The target is a 4Fe-4S ferredoxin-type domain-containing protein from unclassified Anaerolineae.

Target sequence: MVVLKGMSAMIQNSKTQIQAVPWVNVALCQACDKCLARSICRSKALVQLDREEPPFVDGSRCYGCDLCIPACPFGAIGLNQ

Starting minibinder sequence: SPLYYAVAMLRRRIARRLGVSKSNIQMNTDTRNRLVEIALDYRGRSVRVLFMVEERVTRRWLRMVIRELARRYRELVREVEAQQ

Backbone model:
């Protein structure tokens, strides 16, 4: 499904990922003091703005190496839904 | 990046405005293309919407994002509850 809004709204599809980049499942994320997935991310695409907030991915920095996925011991990072 | 700031502000406001747990709000960005992607989960279903910021993150843009998410989330809730 594609949704267009006049000013800043964007297209929505039935599969709405920005790209094939990882997503953080916030329900599984433990907001670790030292996030192992962030530490392995060489491009710094996995961004955390505050210690108590889960990280998110900036797709413009992501190379798609997927090393962060196995690096999280809680399985909080994956591809797609 | 201004999109990172938008992520921080939106998560809290979406949770408050829609009465949803932060754990049901997934977000990603793409700063090169000026995109914020937001998914809201409800009982195994999701609404996923992609938003673009054309010049800068403004209060008007933030209100539009929240209004659109609220509309779609309410539609999803209605659909799920109608199937019960």
């Amino acid at each position: 499904m594609v949704v267009l809004k006049g000013m800043s709204a964007m297209i929505q599809n039935s599969k709405t990922q920005i790209q094939a980049v990882p997503w953080v499942n916030v329900a599984l994320c433990q907001a670790c003091d030292k996030c192992l997935a962030r530490s392995i991310c060489r491009s710094k695409a996995l961004v955390q703005l505050d210690r108590e907030e889960p990280p998110f991915v900036d797709g413009s920095r992501c190379y798609g190496c997927d090393l962060c996925i196995p690096a999280c011991p809680f399985g909080a990072i994956g591809l797609n839904q | 990046s201004p999109l990172y700031y938008a992520v921080a502000m939106l998560r809290r406001r979406i949770a408050r405005r829609l009465g949803v747990s932060k754990s049901n709000i997934q977000m990603n960005t793409d700063t090169r293309n000026r995109l914020v992607e937001i998914a809201l989960d409800y009982r195994g279903r999701s609404v996923r919407v992609l938003f673009m910021v054309e010049e800068r993150v403004t209060r008007r843009w933030l209100r539009m994002v929240i209004r659109e998410l609220a509309r779609r989330y309410r539609e999803l809730v209605r659909e799920v509850e109608a199937q019960q």

All structures and binding effects here are computed predictions, not experimental measurements.

Is T31R+R60M likely to gain or lose affinity for the target? The binder's loop residue T31 hydrogen-bonds to target D58 and S60, while R60, in its second helix, only grazes target M7. The variant is predicted to lose affinity, and the starting design remains the running best. No reliable bound arrangement emerges. Losing the threonine hydroxyl is a plausible cause, though the substitutions cannot be judged separately.

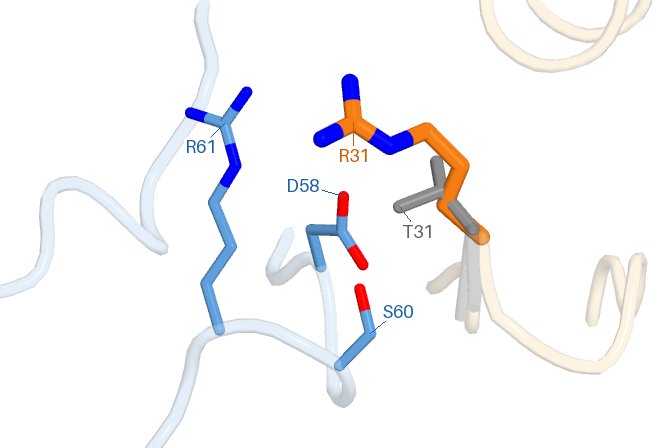
T31R beside target D58, S60 and R61, with the old side chain gray, the new one orange and target residues blue. Only one of the repeated predictions is pictured each time, with dashes for its possible hydrogen bonds; only those that persist from model to model count as bonds in the text.

What is the likely effect of Q26N, on the binder's first strand, where glutamine rests against target W23 and V26 and hydrogen-bonds to the latter's backbone? A gain in binding is predicted, and this becomes the running best. Asparagine keeps that hydrogen bond and the W23 contact, while binder S23 gains a backbone hydrogen bond with target A27. The shorter side chain may let the two backbones draw closer.

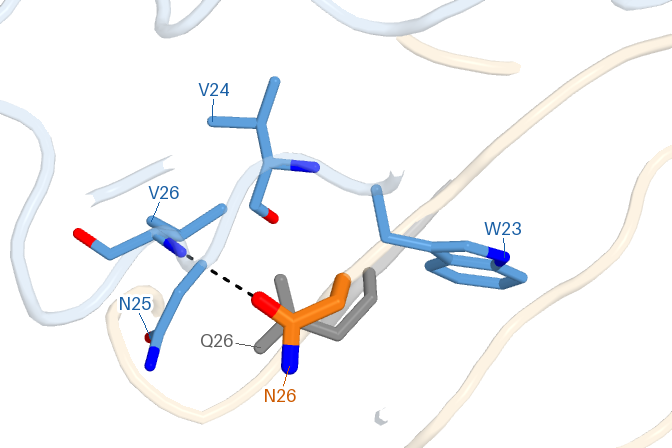
Q26N with target W23, V24, N25 and V26.

Does N28I at least match the running best? Binder N28, on the same strand, hydrogen-bonds to the target backbone at P22 and V57 and lies against target W23 and V57. No, it is predicted to fall far short, and the binder cannot be placed with confidence. Isoleucine's side chain forms no hydrogen bonds, so it probably leaves those backbone groups without a partner.

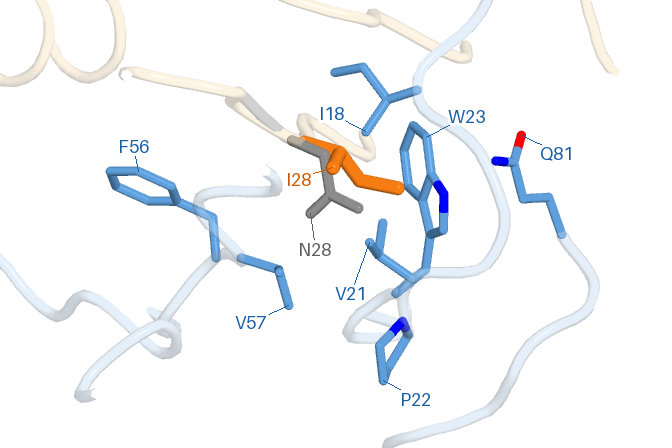
N28I laid onto the earlier design's pose, near target P22, W23 and V57.

Would T29W raise or lower affinity? Next along the binder's strand, T29 touches target F56 and pairs its backbone with target V57 and G59. Predicted affinity drops sharply. There is no dependable complex to inspect, but the bulky indole may prevent the close approach that backbone pairing requires.

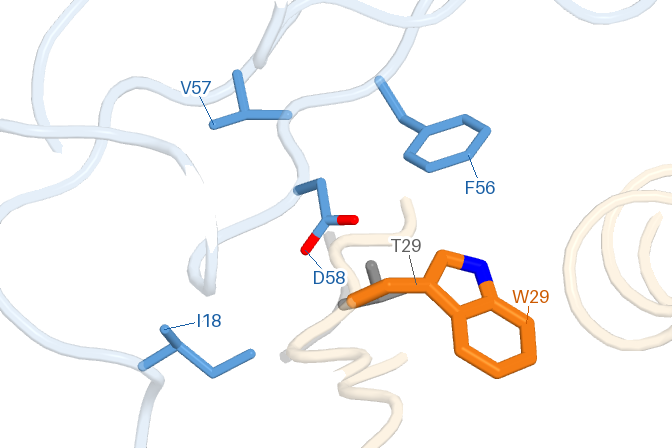
T29W with target I18, F56, V57 and D58.

What should we expect from M27V+V49L? The binder's M27, in the first strand, brushes target W23 and F56, and its V49, in the third, scarcely reaches target I11. A large loss in binding is predicted. The binder finds no convincing placement, and such faint contacts do not explain why. Either residue might help support the binder's own fold.

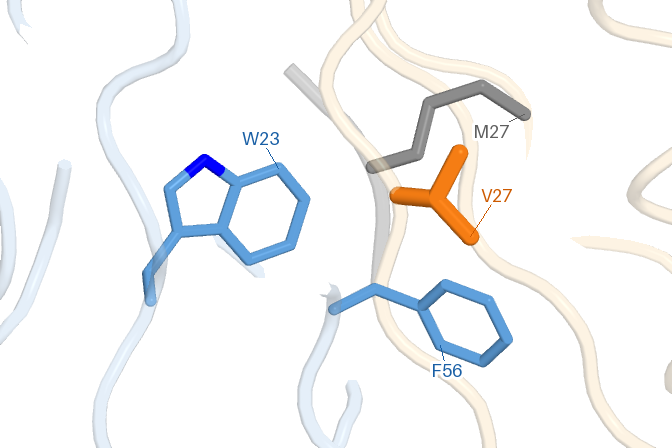
M27V beside target W23 and F56.

If the running best sets the bar, does S23D clear it? This binder loop serine sits against target A27 and shares a backbone hydrogen bond with it. Yes, it is predicted to match the bar, but without a gain it is not carried forward. Aspartate keeps the contact and loses the hydrogen bond, while binder R48 gains one to target N80, perhaps in compensation.

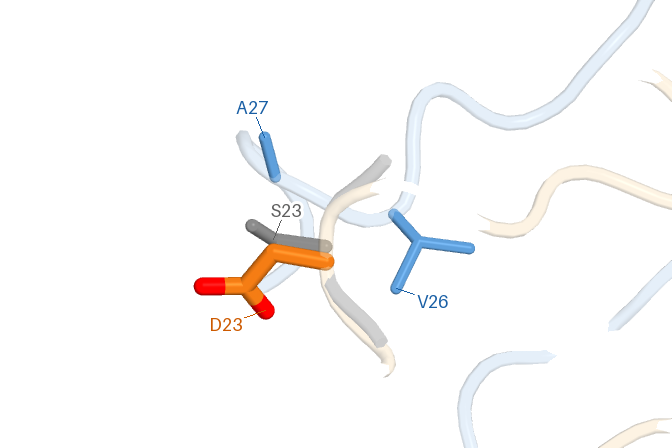
S23D next to target V26 and A27.

Is affinity likely to rise or fall with E37A+R48N? On the binder's second strand, E37 touches target I18 and W23 and hydrogen-bonds to the I18 backbone; on its third, R48 leans on target Q81. Affinity is expected to rise, and both substitutions join Q26N in the running best.

Alanine still touches I18 and W23, and the new asparagine hydrogen-bonds to the Q81 backbone. Binder N26 and A39 also reach target Q81, while binder D30 and L35 leave target I18. Removing a charge beside hydrophobic side chains may help, but this trial cannot assign the credit.

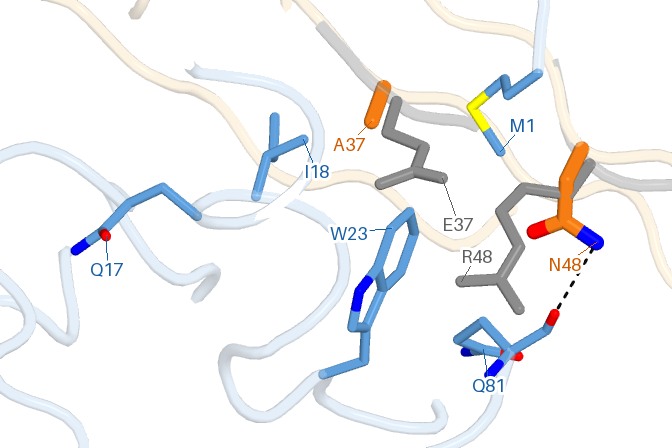
E37A+R48N with target M1, I18, W23 and Q81.

What is D30P likely to do? Binder D30 ends the first strand, touching target S60 and lying near the like charge of target D58. The predicted effect is a large loss in binding, with no trustworthy complex. Proline removes the charge, but it also restricts the backbone and lacks an amide hydrogen, so it may distort the strand.

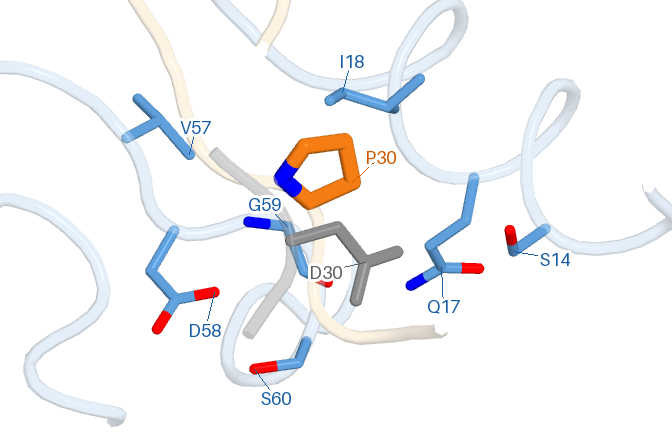
D30P laid onto the earlier design's pose, near target D58, G59 and S60.

Can R67Y hold its own against the running best, given that this arginine in the binder's second helix has no lasting target contact? Yes, predicted binding is about equal, and the running best stays. Tyrosine finds no regular partner either, which probably explains the tie. Elsewhere, binder Y4 gains a hydrogen bond to target R61, binder T29 meets target D58, and binder A39 leaves target Q81.

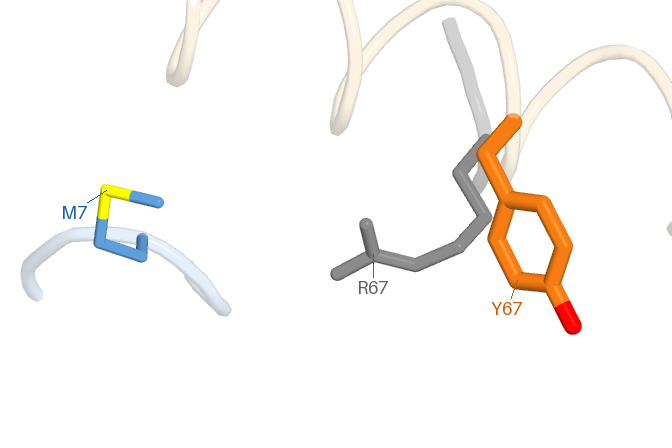
R67Y shown with target M7.

Does R32W+N48D stand to gain or lose affinity? Binder loop residue R32 just skims target S60, and binder N48 hydrogen-bonds to the backbone of target Q81. The variant is predicted to lose a great deal, and its position on the target becomes uncertain. Q81 ends the target chain shown, so its terminal carboxylate might repel aspartate, though the bulky tryptophan could also be responsible.

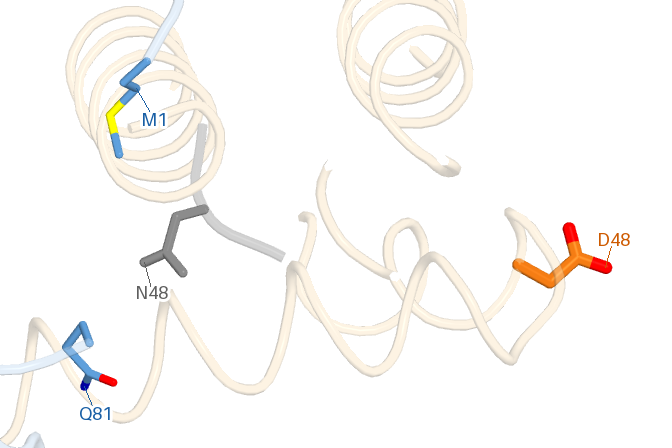
N48D laid onto the earlier design's pose, with target M1 and Q81.

What is the likely result of N28S+A37P? Both binder residues touch target I18 and W23, and N28 also hydrogen-bonds to the target backbone at P22 and V57. Binding is predicted to be much weaker, with no well-defined complex. Serine may be too short to replace the amide, and proline may disrupt the second strand; either could suffice.

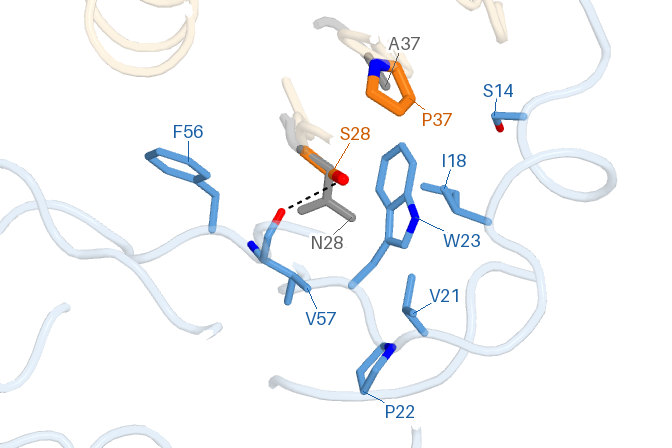
N28S+A37P among target I18, P22, W23 and V57.

Is N28F at least as good as the running best? It puts an aromatic ring where the binder's asparagine meets target I18 and W23 and bonds to the target backbone. No, it is predicted to be far worse, and no credible placement is found. Like isoleucine, phenylalanine suggests that hydrophobic bulk cannot stand in for a well-placed amide.

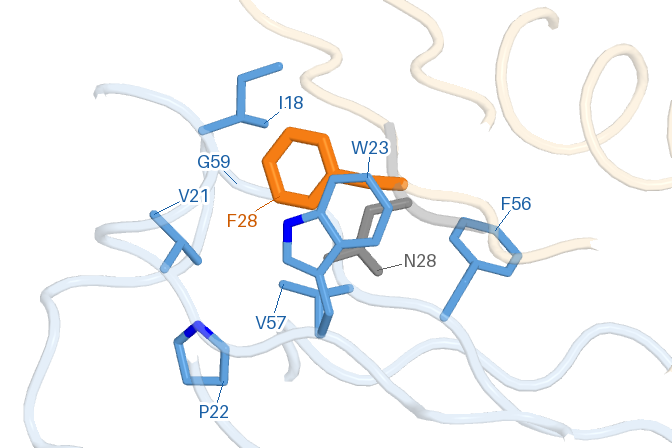
N28F with target I18, P22, W23 and V57.

Which way is affinity likely to move with N26H+S46Y? Binder N26 touches target W23 and Q81 and hydrogen-bonds to the backbone of target V26, while binder S46, on the third strand, hardly meets Q81. Modelled affinity falls steeply, and the bound arrangement is left unresolved. A rigid histidine ring may fail to reproduce the bond that both glutamine and asparagine make, but the tyrosine's share is unknown.

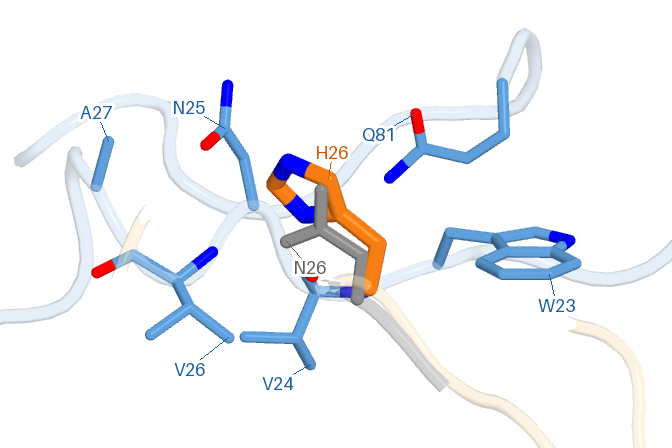
N26H laid onto the earlier design's pose, near target W23, V26 and Q81.

What effect should E54N have, in a binder loop where glutamate rests against target K5? No real change in binding is expected, so it is not kept. The binder shifts, and asparagine only brushes target G6. Binder E68 and R72 now reach target I11 and binder T29 meets target D58, while binder A37 loses target I18. These changes may roughly cancel.

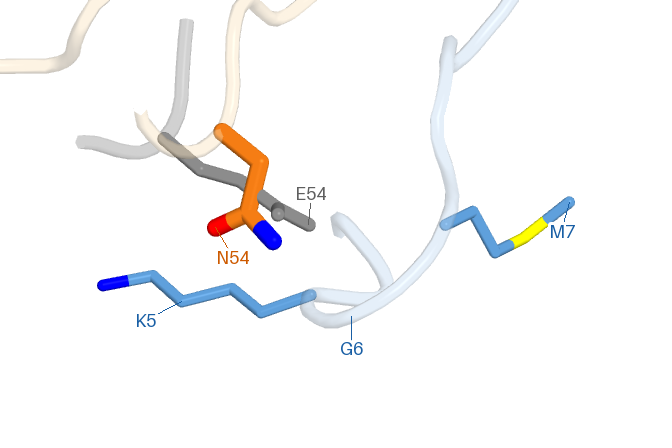
E54N beside target K5, G6 and M7.

Does T29I measure up to the running best? Recall that binder T29 lies against target F56 and pairs its backbone with target V57 and G59. Yes, the variant is predicted to surpass the running best, and the substitution is carried forward.

Isoleucine keeps those interactions and also touches target D58. Binder Y4 gains a hydrogen bond to target R61, while binder N26 and A39 release target Q81. Like threonine, isoleucine is beta-branched and suits a strand, and it probably offers F56 more hydrophobic surface without tryptophan's bulk.

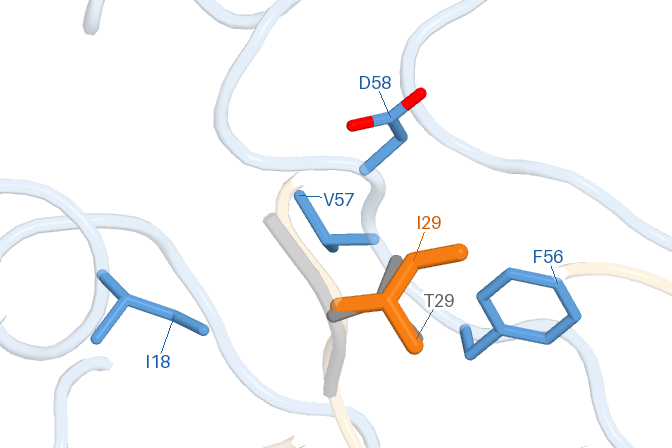
T29I with target I18, F56, V57 and D58.

Will D30N add affinity or cost it? The binder's aspartate still touches target S60, close to the negative charge of target D58. Likely neither; predicted affinity holds, and the running best is unchanged. Asparagine keeps the S60 contact, while binder F51 loses target L4. The charge seems to matter little, which points to backbone geometry as proline's problem here.

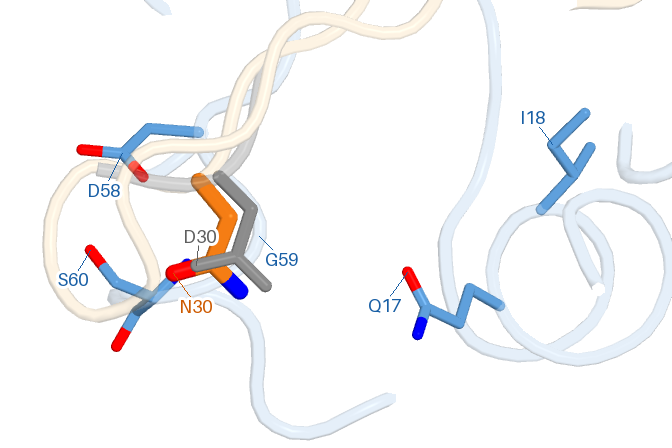
D30N near target D58, G59 and S60.

What is likely to follow from R11N+N48W? R11, in the binder's first helix, forms a salt bridge with target E53 and lies against target P54; binder N48 now touches target M1. A loss in binding is expected. The new asparagine has no stable target contact, while tryptophan reaches target W23. Binder Y4, A39 and F51 lose their packing against target D58, W23 and L4, respectively. The missing salt bridge is a reasonable suspect, but so is crowding by tryptophan.

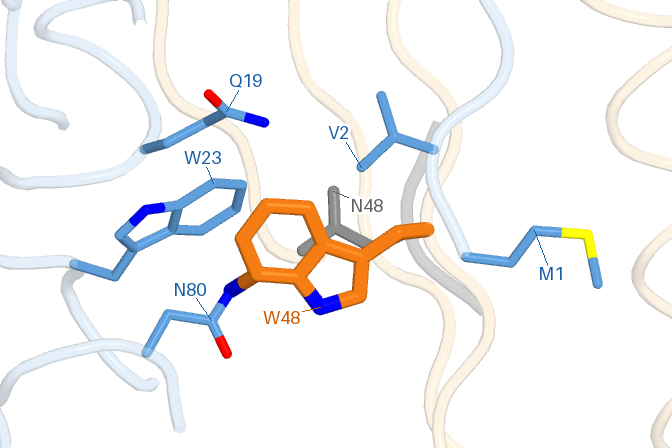
N48W with target M1, V2, W23 and N80.

Does M64Y meet the standard of the running best? This methionine, in the binder's second helix, makes only glancing contact with target G6 and M7. Yes, it is predicted to match it, though it is not adopted. Tyrosine settles against both residues while binder A39 loses target W23, so the added contact seems to bring no net benefit.

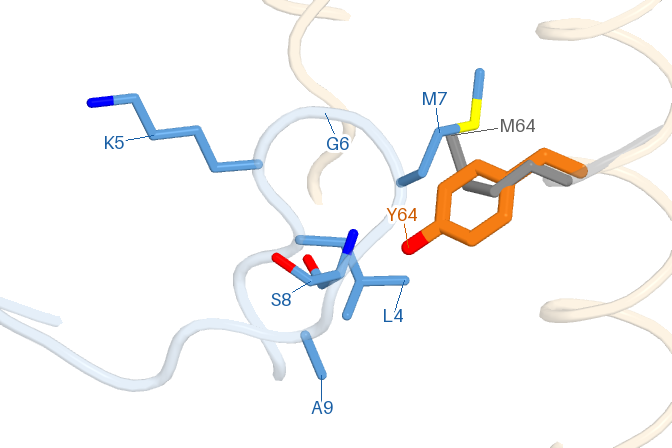
M64Y beside target G6, M7 and S8.

The best design overall carries Q26N+T29I+E37A+R48N and is predicted to bind far better than the start, with a confidently modelled interface.

Final sequence: SPLYYAVAMLRRRIARRLGVSKSNINMNIDTRNRLVAIALDYRGRSVNVLFMVEERVTRRWLRMVIRELARRYRELVREVEAQQ

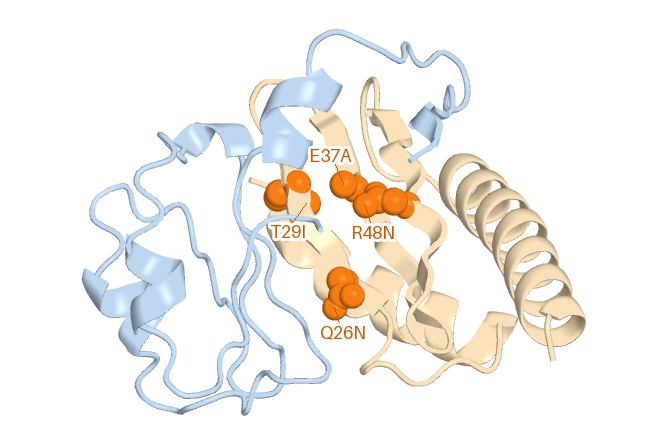
The whole final complex, with the target pale blue, the binder pale orange and side chains that differ from the start as orange spheres.

So what does this target want from a binder? The predictions favor a first strand that fits closely against the target's backbone. Asparagine suits binder position 26, where it bonds to target V26, and position 28, where it bonds to target P22 and V57. Position 29 does best with a medium-sized, branched hydrophobic side chain against target F56. Position 30 accepts aspartate or asparagine, and threonine at 31 supplies hydrogen bonds to target D58 and S60.

Around that strand, the favored design keeps the aromatic binder Y4 against target V47, L49 and F56, the positive binder R11 paired with target E53, and the backbone of binder L50 bonded to target V2 and L4. Alanine at binder position 37 and asparagine at 48 are favored as a pair. The substitutions tried at 23, 54, 64 and 67 make little predicted difference.

The predictions argue against hydrophobic replacements at binder position 28, tryptophan at 29 and proline at 30. With less certainty, because the substitutions come in pairs, they also discourage histidine at 26, proline at 37, aspartate or tryptophan at 48, and replacing binder R11, M27, T31 or V49.